Engineer: How does this 66-residue minibinder sit on its target, a bacterial heme-binding protein?

Target: MIKFFKLTTALGLVFSVGTLQAQEIDDFVISSEAAVKAKTRDEISLDTARKIANHCLLAAADRGFGTSIFILSPSGHVVYALRADGQTPIATETALLKAKTALFMRGSTHAQMNLVAKNPARDTRLRPLQSEFDLFWNSGGLPILVDNVLIGAIGAGGMPASAEWSDEICVHNAMTEVLGEQPPLAPFLQ

Starting design: FDFSGVKTEEDKEDLAIFQNYVEILRDERRRQARLNGLDADTEEAGALTEDDMRKLERLYELLFGR

Predicted structure:
């Protein structure tokens, strides 16, 4: 028996494909009255950060993995962090460092890892940056961009790395789901 | 800071890293000014501290040092 078919298509017609498009950066950045007194630039909101982190947490769990995730503001302040039950201190600490690295580089930590693999002299010269500026060139950190505006950065740790699944793929897929299309990932080097 | 030697694509990437870090530091200074009730949109609000300048000097040395 059809209970709400009497309501005439008003609901069915409204749910066209376009309803999920994030039309404006303002949908994903801080805007509350309490927050605006500190706002100097567009910064990812707590609500958006929570949705991204939760999506990756659930996707990882579906694959039998836990994860640790940090999301930072464009200024490097922690907006949101989670640690799945039982995640190691190393996975958690490196998730933060990956987020800091993605922010600092305004780029993928995987892309940075590829660059150092191709240029050992540059790797040697820049190695002190990791300890001196709290950076870590390891896959799983991404800048958070909406319309090419940097609103934050994310890092994840604790998952195996492969072409099919990784810390980076998890957070990339989560950002795509919550924010819409994201820049393509750096290639997986052989 | 001297950037006249920036020539290669790698040098340009390193310059972009430096400029991004300057922006991070200036944004933190503007945020602190706003929290102190000052106008965050002035040039003075984004002025870097001596500690900020020491960090930038070290970053410059690592990116562009001989």
């Amino acid at each position: 028996m059809i209970k709400f078919f009497k309501l005439t298509t008003a609901l069915g017609l409204v749910f066209s494909v376009g309803t999920l498009q994030a039309q404006e950066i303002d949908d994903f950045v801080i805007s509350s009255e309490a927050a605006v007194k500190a706002k100097t630039r567009d910064e990812i909101s707590l609500d958006t950060a929570r949705k991204i982190a939760n999506h990756c947490l659930l996707a990882a769990a579906d694959r039998g993995f836990g994860t640790s995730i940090f999301i930072l503001s464009p200024s490097g302040h922690v907006v949101y962090a989670l640690r799945a039950d039982g995640q190691t201190p190393i996975a958690t600490e490196t998730a933060l460092l990956k987020a800091k690295t993605a922010l600092f580089m305004r780029g993928s930590t995987h892309a940075q890892m590829n660059l150092v693999a191709k240029n050992p002299a540059r790797d040697t010269r820049l190695r002190p940056l990791q300890s001196e500026f709290d950076l870590f060139w390891n896959s799983g950190g991404l800048p958070i961009l909406v319309d090419n505006v940097l609103i934050g950065a994310i890092g994840a740790g604790g998952m195996p790395a492969s072409a099919e699944w990784s810390d980076e793929i998890c957070v990339h897929n989560a950002m795509t789901e919550v924010l819409g299309e994201q820049p393509p990932l750096a290639p997986f080097l052989q | 800071f001297d950037f006249s030697g920036v020539k290669t694509e790698e040098d340009k990437e390193d310059l972009a890293i430096f400029q991004n870090y300057v922006e991070i530091l200036r944004d933190e200074r503007r945020r602190q000014a706003r929290l102190n009730g000052l106008d965050a949109d002035t040039e003075e609000a984004g002025a870097l501290t001596e500690d900020d300048m020491r960090k930038l000097e070290r970053l410059y040395e690592l990116l562009f040092g001989r």

Analyst: All structures and binding outcomes here are computed predictions, not assay measurements. The binder's first helix pairs E10 and D14 with target R122, lays I17, Y21 and I24 over target L103, F104, M105 and F133, and hydrogen bonds through E28 to target H77. On its second helix, R58 pairs with target E132, while L59 and L62 cover nonpolar surface. This is our template, meaning the best design so far.

Engineer: What does E10Y+R34W do?

Analyst: It underperforms in silico. Tyrosine touches target N119 and R122 but gives up the hydrogen bond and salt bridge. Tryptophan rests on target A38 without arginine's bonds to the nearby backbone. Either loss could matter.

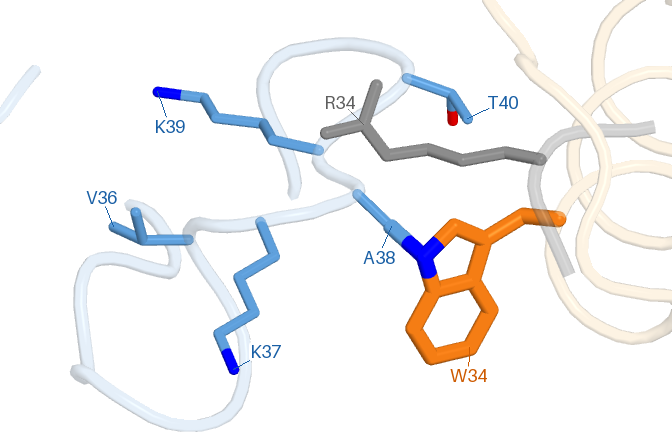
R34W beside target V36 to T40, with the old side chain gray, the new one orange and the target blue. Only one of the repeated predictions is pictured each time, with dashes for its possible hydrogen bonds; the discussion ignores those that don't recur across predictions.

Engineer: And D27A+R58M?

Analyst: The modelled interface deteriorates. Alanine cannot keep aspartate's hydrogen bonds to target T40 and S75. Methionine lies against target E132 and F133, but has no charge to pair with the glutamate.

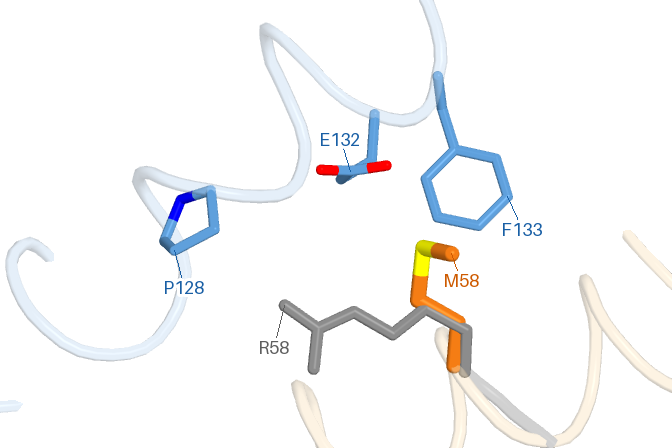
R58M with target P128, E132 and F133.

Engineer: What about D14T+R34D?

Analyst: This mutant is predicted to impair binding. Threonine replaces the salt bridge to target R122 with a hydrogen bond. D34 only grazes target K37 and cannot donate arginine's hydrogen bonds to the backbone there.

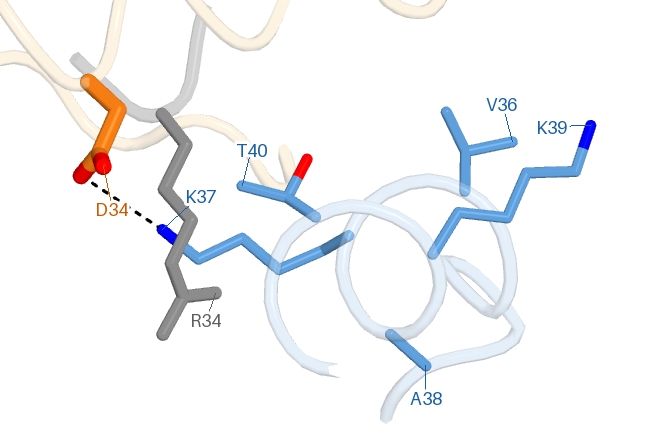
R34D beside target V36 to T40.

Engineer: How does D27A+A40P+L59F fare?

Analyst: It outperforms the template in silico and replaces it. Where leucine touched target F104, the larger aromatic ring also reaches L129 and F133, plausibly filling that hydrophobic patch better. A27 trades hydrogen bonds for packing against target P74 and S75, and the binder's loop residue P40 makes no lasting contact. No substitution can be credited alone.

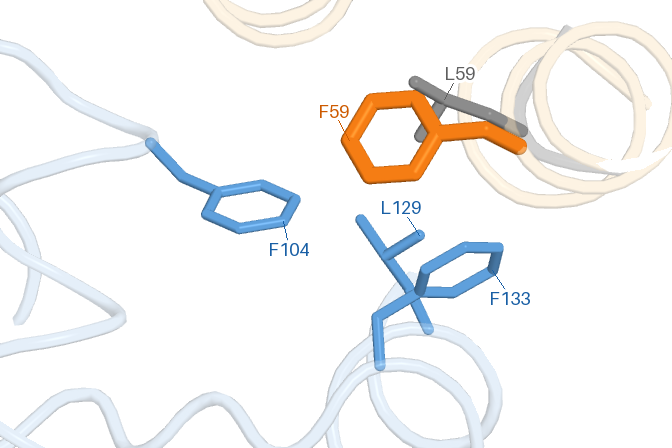
L59F with target F104, L129 and F133.

Engineer: What happens with G46A+Y60K?

Analyst: The modelled interface improves, so both are carried forward. Neither loop position 46 nor second-helix position 60 steadily touches the target, before or after. Binder R58 and L63 gain packing against target E132 and L129 respectively, but the contacts leave the cause unclear.

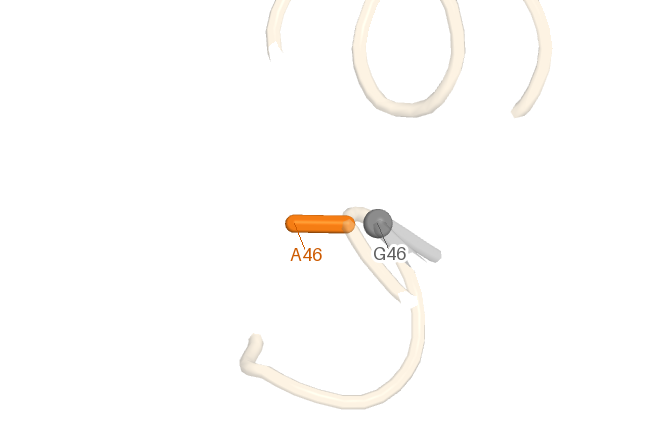
G46A, with no target residue near enough to draw.

Engineer: And D14N+E43K?

Analyst: It is predicted to improve binding and becomes the template. N14 hydrogen bonds to target R122, where aspartate had bridged R122 and R125. Meanwhile binder E10 gains a salt bridge to target R125, and binder E13 one to target R122, which may compensate. Loop position 43 still has no stable contact.

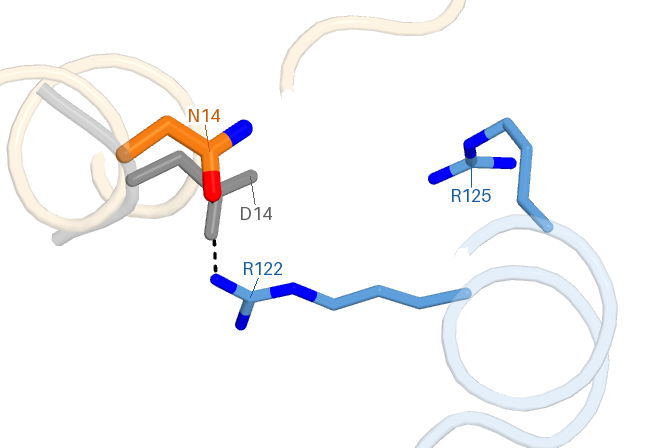
D14N with target R122 and R125.

Engineer: What does Y21M+R58N give?

Analyst: The modelled interface deteriorates sharply. Methionine keeps tyrosine's partners, target F104 and F133, though without a flat ring. The short, neutral N58 loses target E132 and F133, making it the more visible suspect.

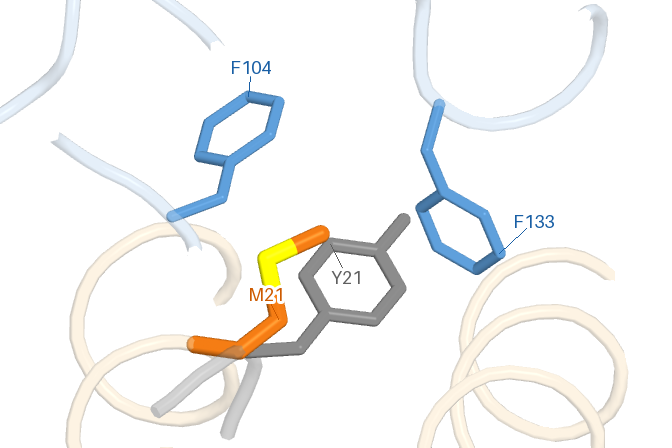
Y21M with target F104 and F133.

Engineer: How about P40A+F59L+K60Y?

Analyst: Restoring these starting residues underperforms in silico. Leucine retains target F104 and F133 but no longer reaches L129. Binder positions 40 and 60 stay off the interface, so the lost ring is a likely, though unisolated, cause.

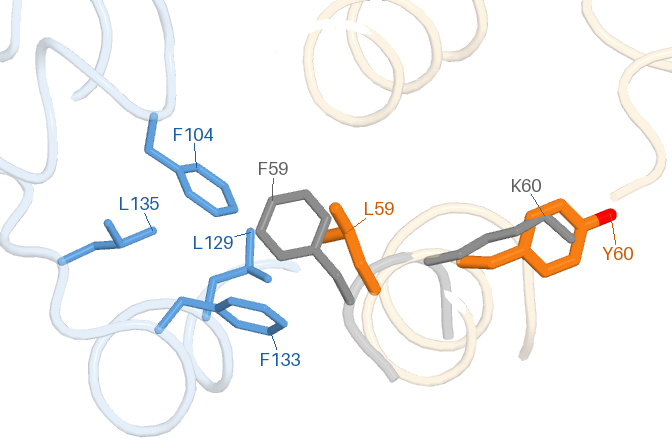
F59L+K60Y with target F104, L129, F133 and L135.

Engineer: And R34D+L62S?

Analyst: It is predicted to impair binding severely. Binder L62 covered target P128, L129, E132 and F133; small, polar serine keeps only L129 of these, despite hydrogen bonding with target R125. D34 touches target A38, while the template's R34 merely brushed target T40, so losing leucine probably matters more.

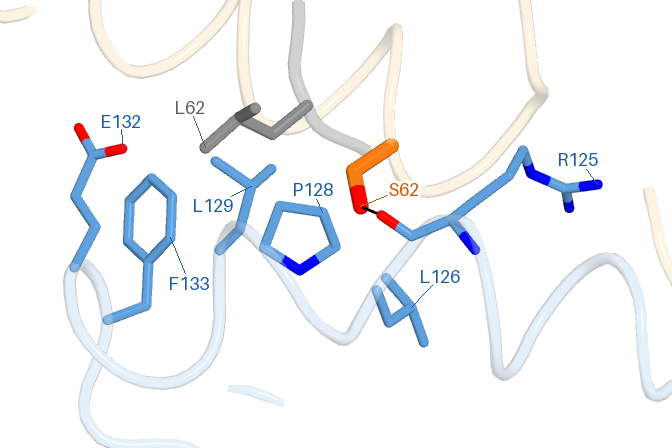
L62S with target R125, P128, L129, E132 and F133.

Engineer: What comes of E13I+E28N?

Analyst: It underperforms badly in silico. Isoleucine still touches target L115 but cannot pair with R122. N28, shorter than glutamate, bonds to target H77 but no longer S75, and binder R31 also loses its bond to that histidine. Both polar sites appear to suffer.

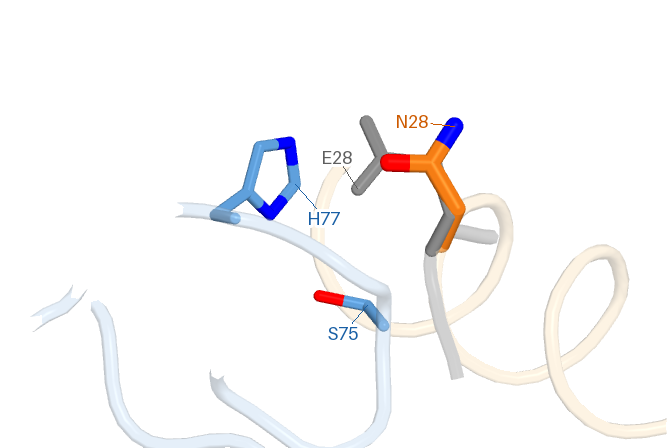
E28N with target S75 and H77.

Engineer: What about E28T+R34M+L63Y?

Analyst: The modelled interface deteriorates greatly. Threonine bonds to the backbone of target S75 but loses H77. M34 meets target A38, and Y63 adds target L126 to leucine's contact with L129. The extra packing may not repay the lost histidine bond.

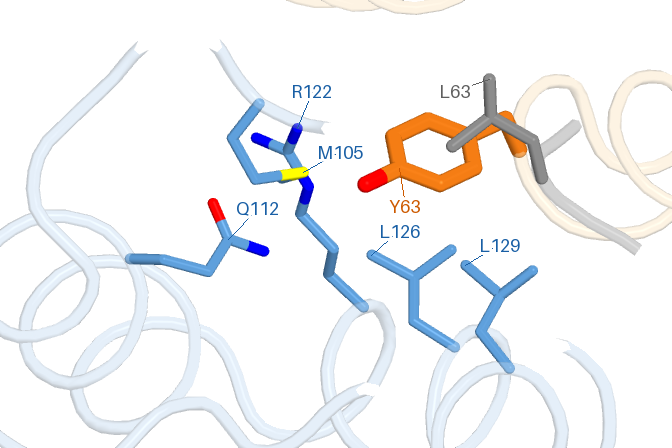
L63Y with target M105, Q112, R122, L126 and L129.

Engineer: How does E10L+F59V do?

Analyst: This pair is predicted to impair binding strongly. Leucine stays against target R122 but forfeits the salt bridges to it and R125. Valine touches target F104 and F133 yet falls short of L129. Charge and reach may both contribute.

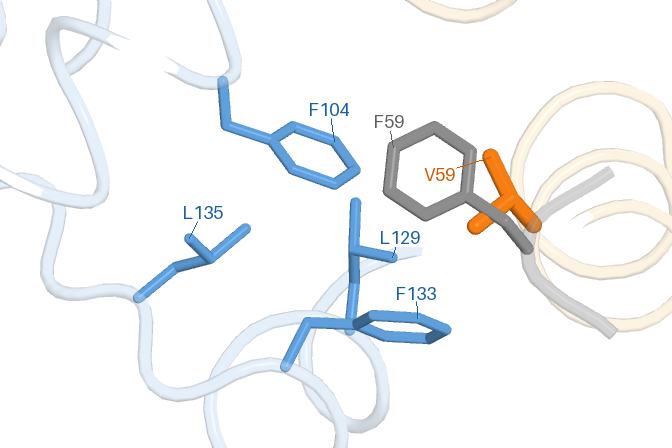
F59V with target F104, L129, F133 and L135.

Engineer: And E28D+F59W+L63F?

Analyst: In silico it underperforms by a wide margin. W59 adds target L135 and F63 adds target L126, while the shorter D28 keeps a bond to target H77 but loses S75. The acid may need its full length, or the larger rings may fit poorly despite touching more.

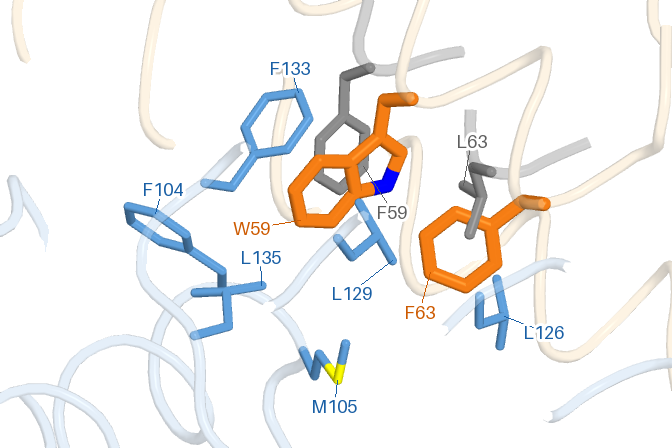
F59W+L63F with target F104, L126, L129, F133 and L135.

Engineer: What does N14L+P40H do?

Analyst: The modelled interface deteriorates markedly. Leucine leans on target R122 without asparagine's hydrogen bond, and H40, like proline, has no stable contact. A nonpolar neighbour may suit that arginine poorly, and removing proline could loosen the binder's loop.

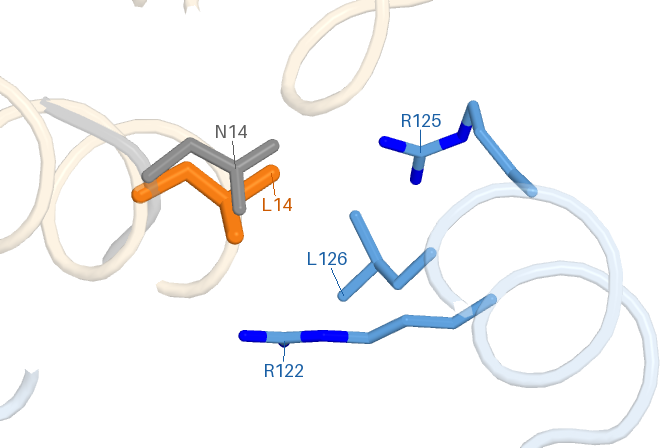
N14L with target R122, R125 and L126.

Engineer: How about E10D+A27L+R58K?

Analyst: It is predicted to impair binding substantially. D10 keeps target R122 and gains N119, but misses R125. K58 touches target F133 without bridging to E132, and L27 retains target P74 but not S75. The charges are unchanged, suggesting that side-chain length and shape count too.

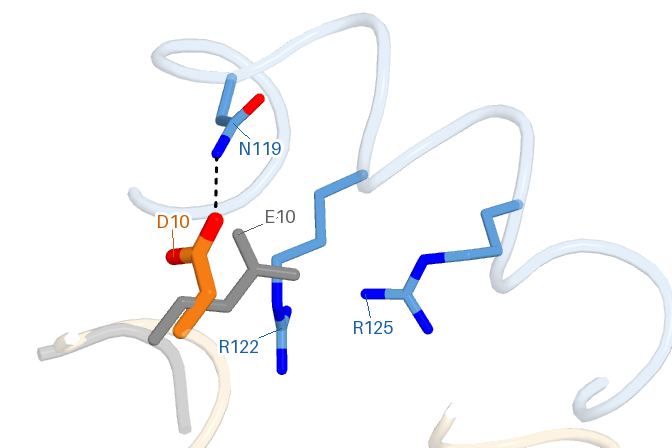
E10D with target N119, R122 and R125.

Engineer: And E10A+R58L?

Analyst: It underperforms heavily in silico. The substitutions remove the charges that paired with target R122, R125 and E132. The binder cannot be placed reliably, so new contacts are unknown, but those salt bridges may help position it.

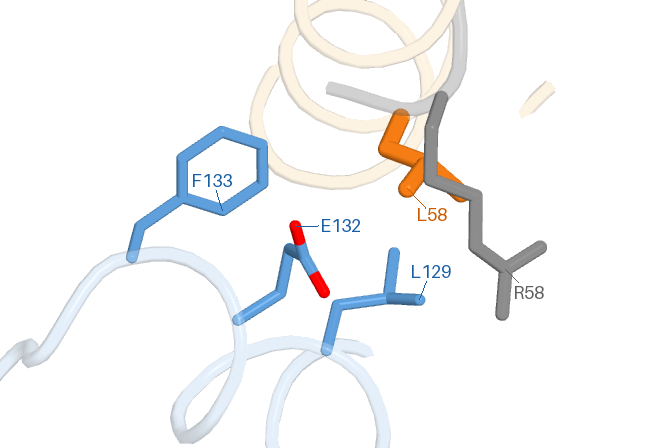
R58L with target L129, E132 and F133.

Engineer: Which design comes out best overall?

Analyst: The template carrying D14N+D27A+A40P+E43K+G46A+L59F+Y60K. It far outperforms the start in silico, with a confidently predicted interface.

Its sequence: FDFSGVKTEEDKENLAIFQNYVEILRAERRRQARLNGLDPDTKEAAALTEDDMRKLERFKELLFGR

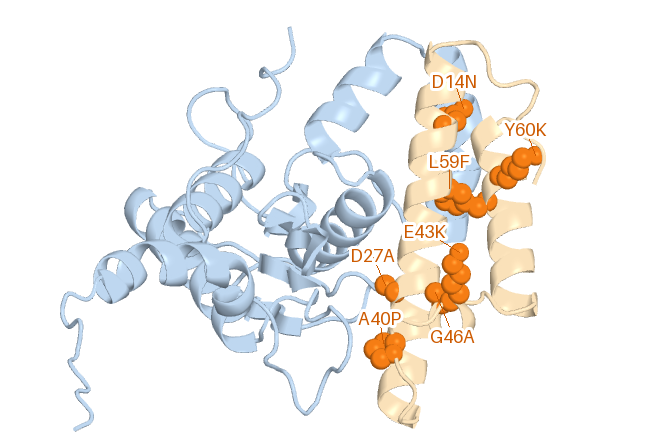
The whole complex, with the target pale blue, the binder pale orange and side chains changed from the start as orange spheres.

Engineer: What does this target want from a binder?

Analyst: The predictions favor a hydrophobic centre flanked by polar anchors, although every mutant combined substitutions, so individual preferences are inferred. In the centre, binder Y21, I24, F59, L62 and L63 cover the patch around target F104, L129 and F133. Phenylalanine seems the best fit tried at 59, with leucine at 62 and 63.

Around it, they favor glutamates at binder 10 and 13 and a polar asparagine at 14, facing the target's R122 and R125 site. Binder R58 pairs with target E132, binder E28 spans target S75 and H77, and a small alanine at 27 fits against target P74 and S75.

They disfavor removing or shortening those charged side chains, putting leucine at 14, shrinking 59 or 62, and adding bulk at 59 or 63 simply to touch more of the target.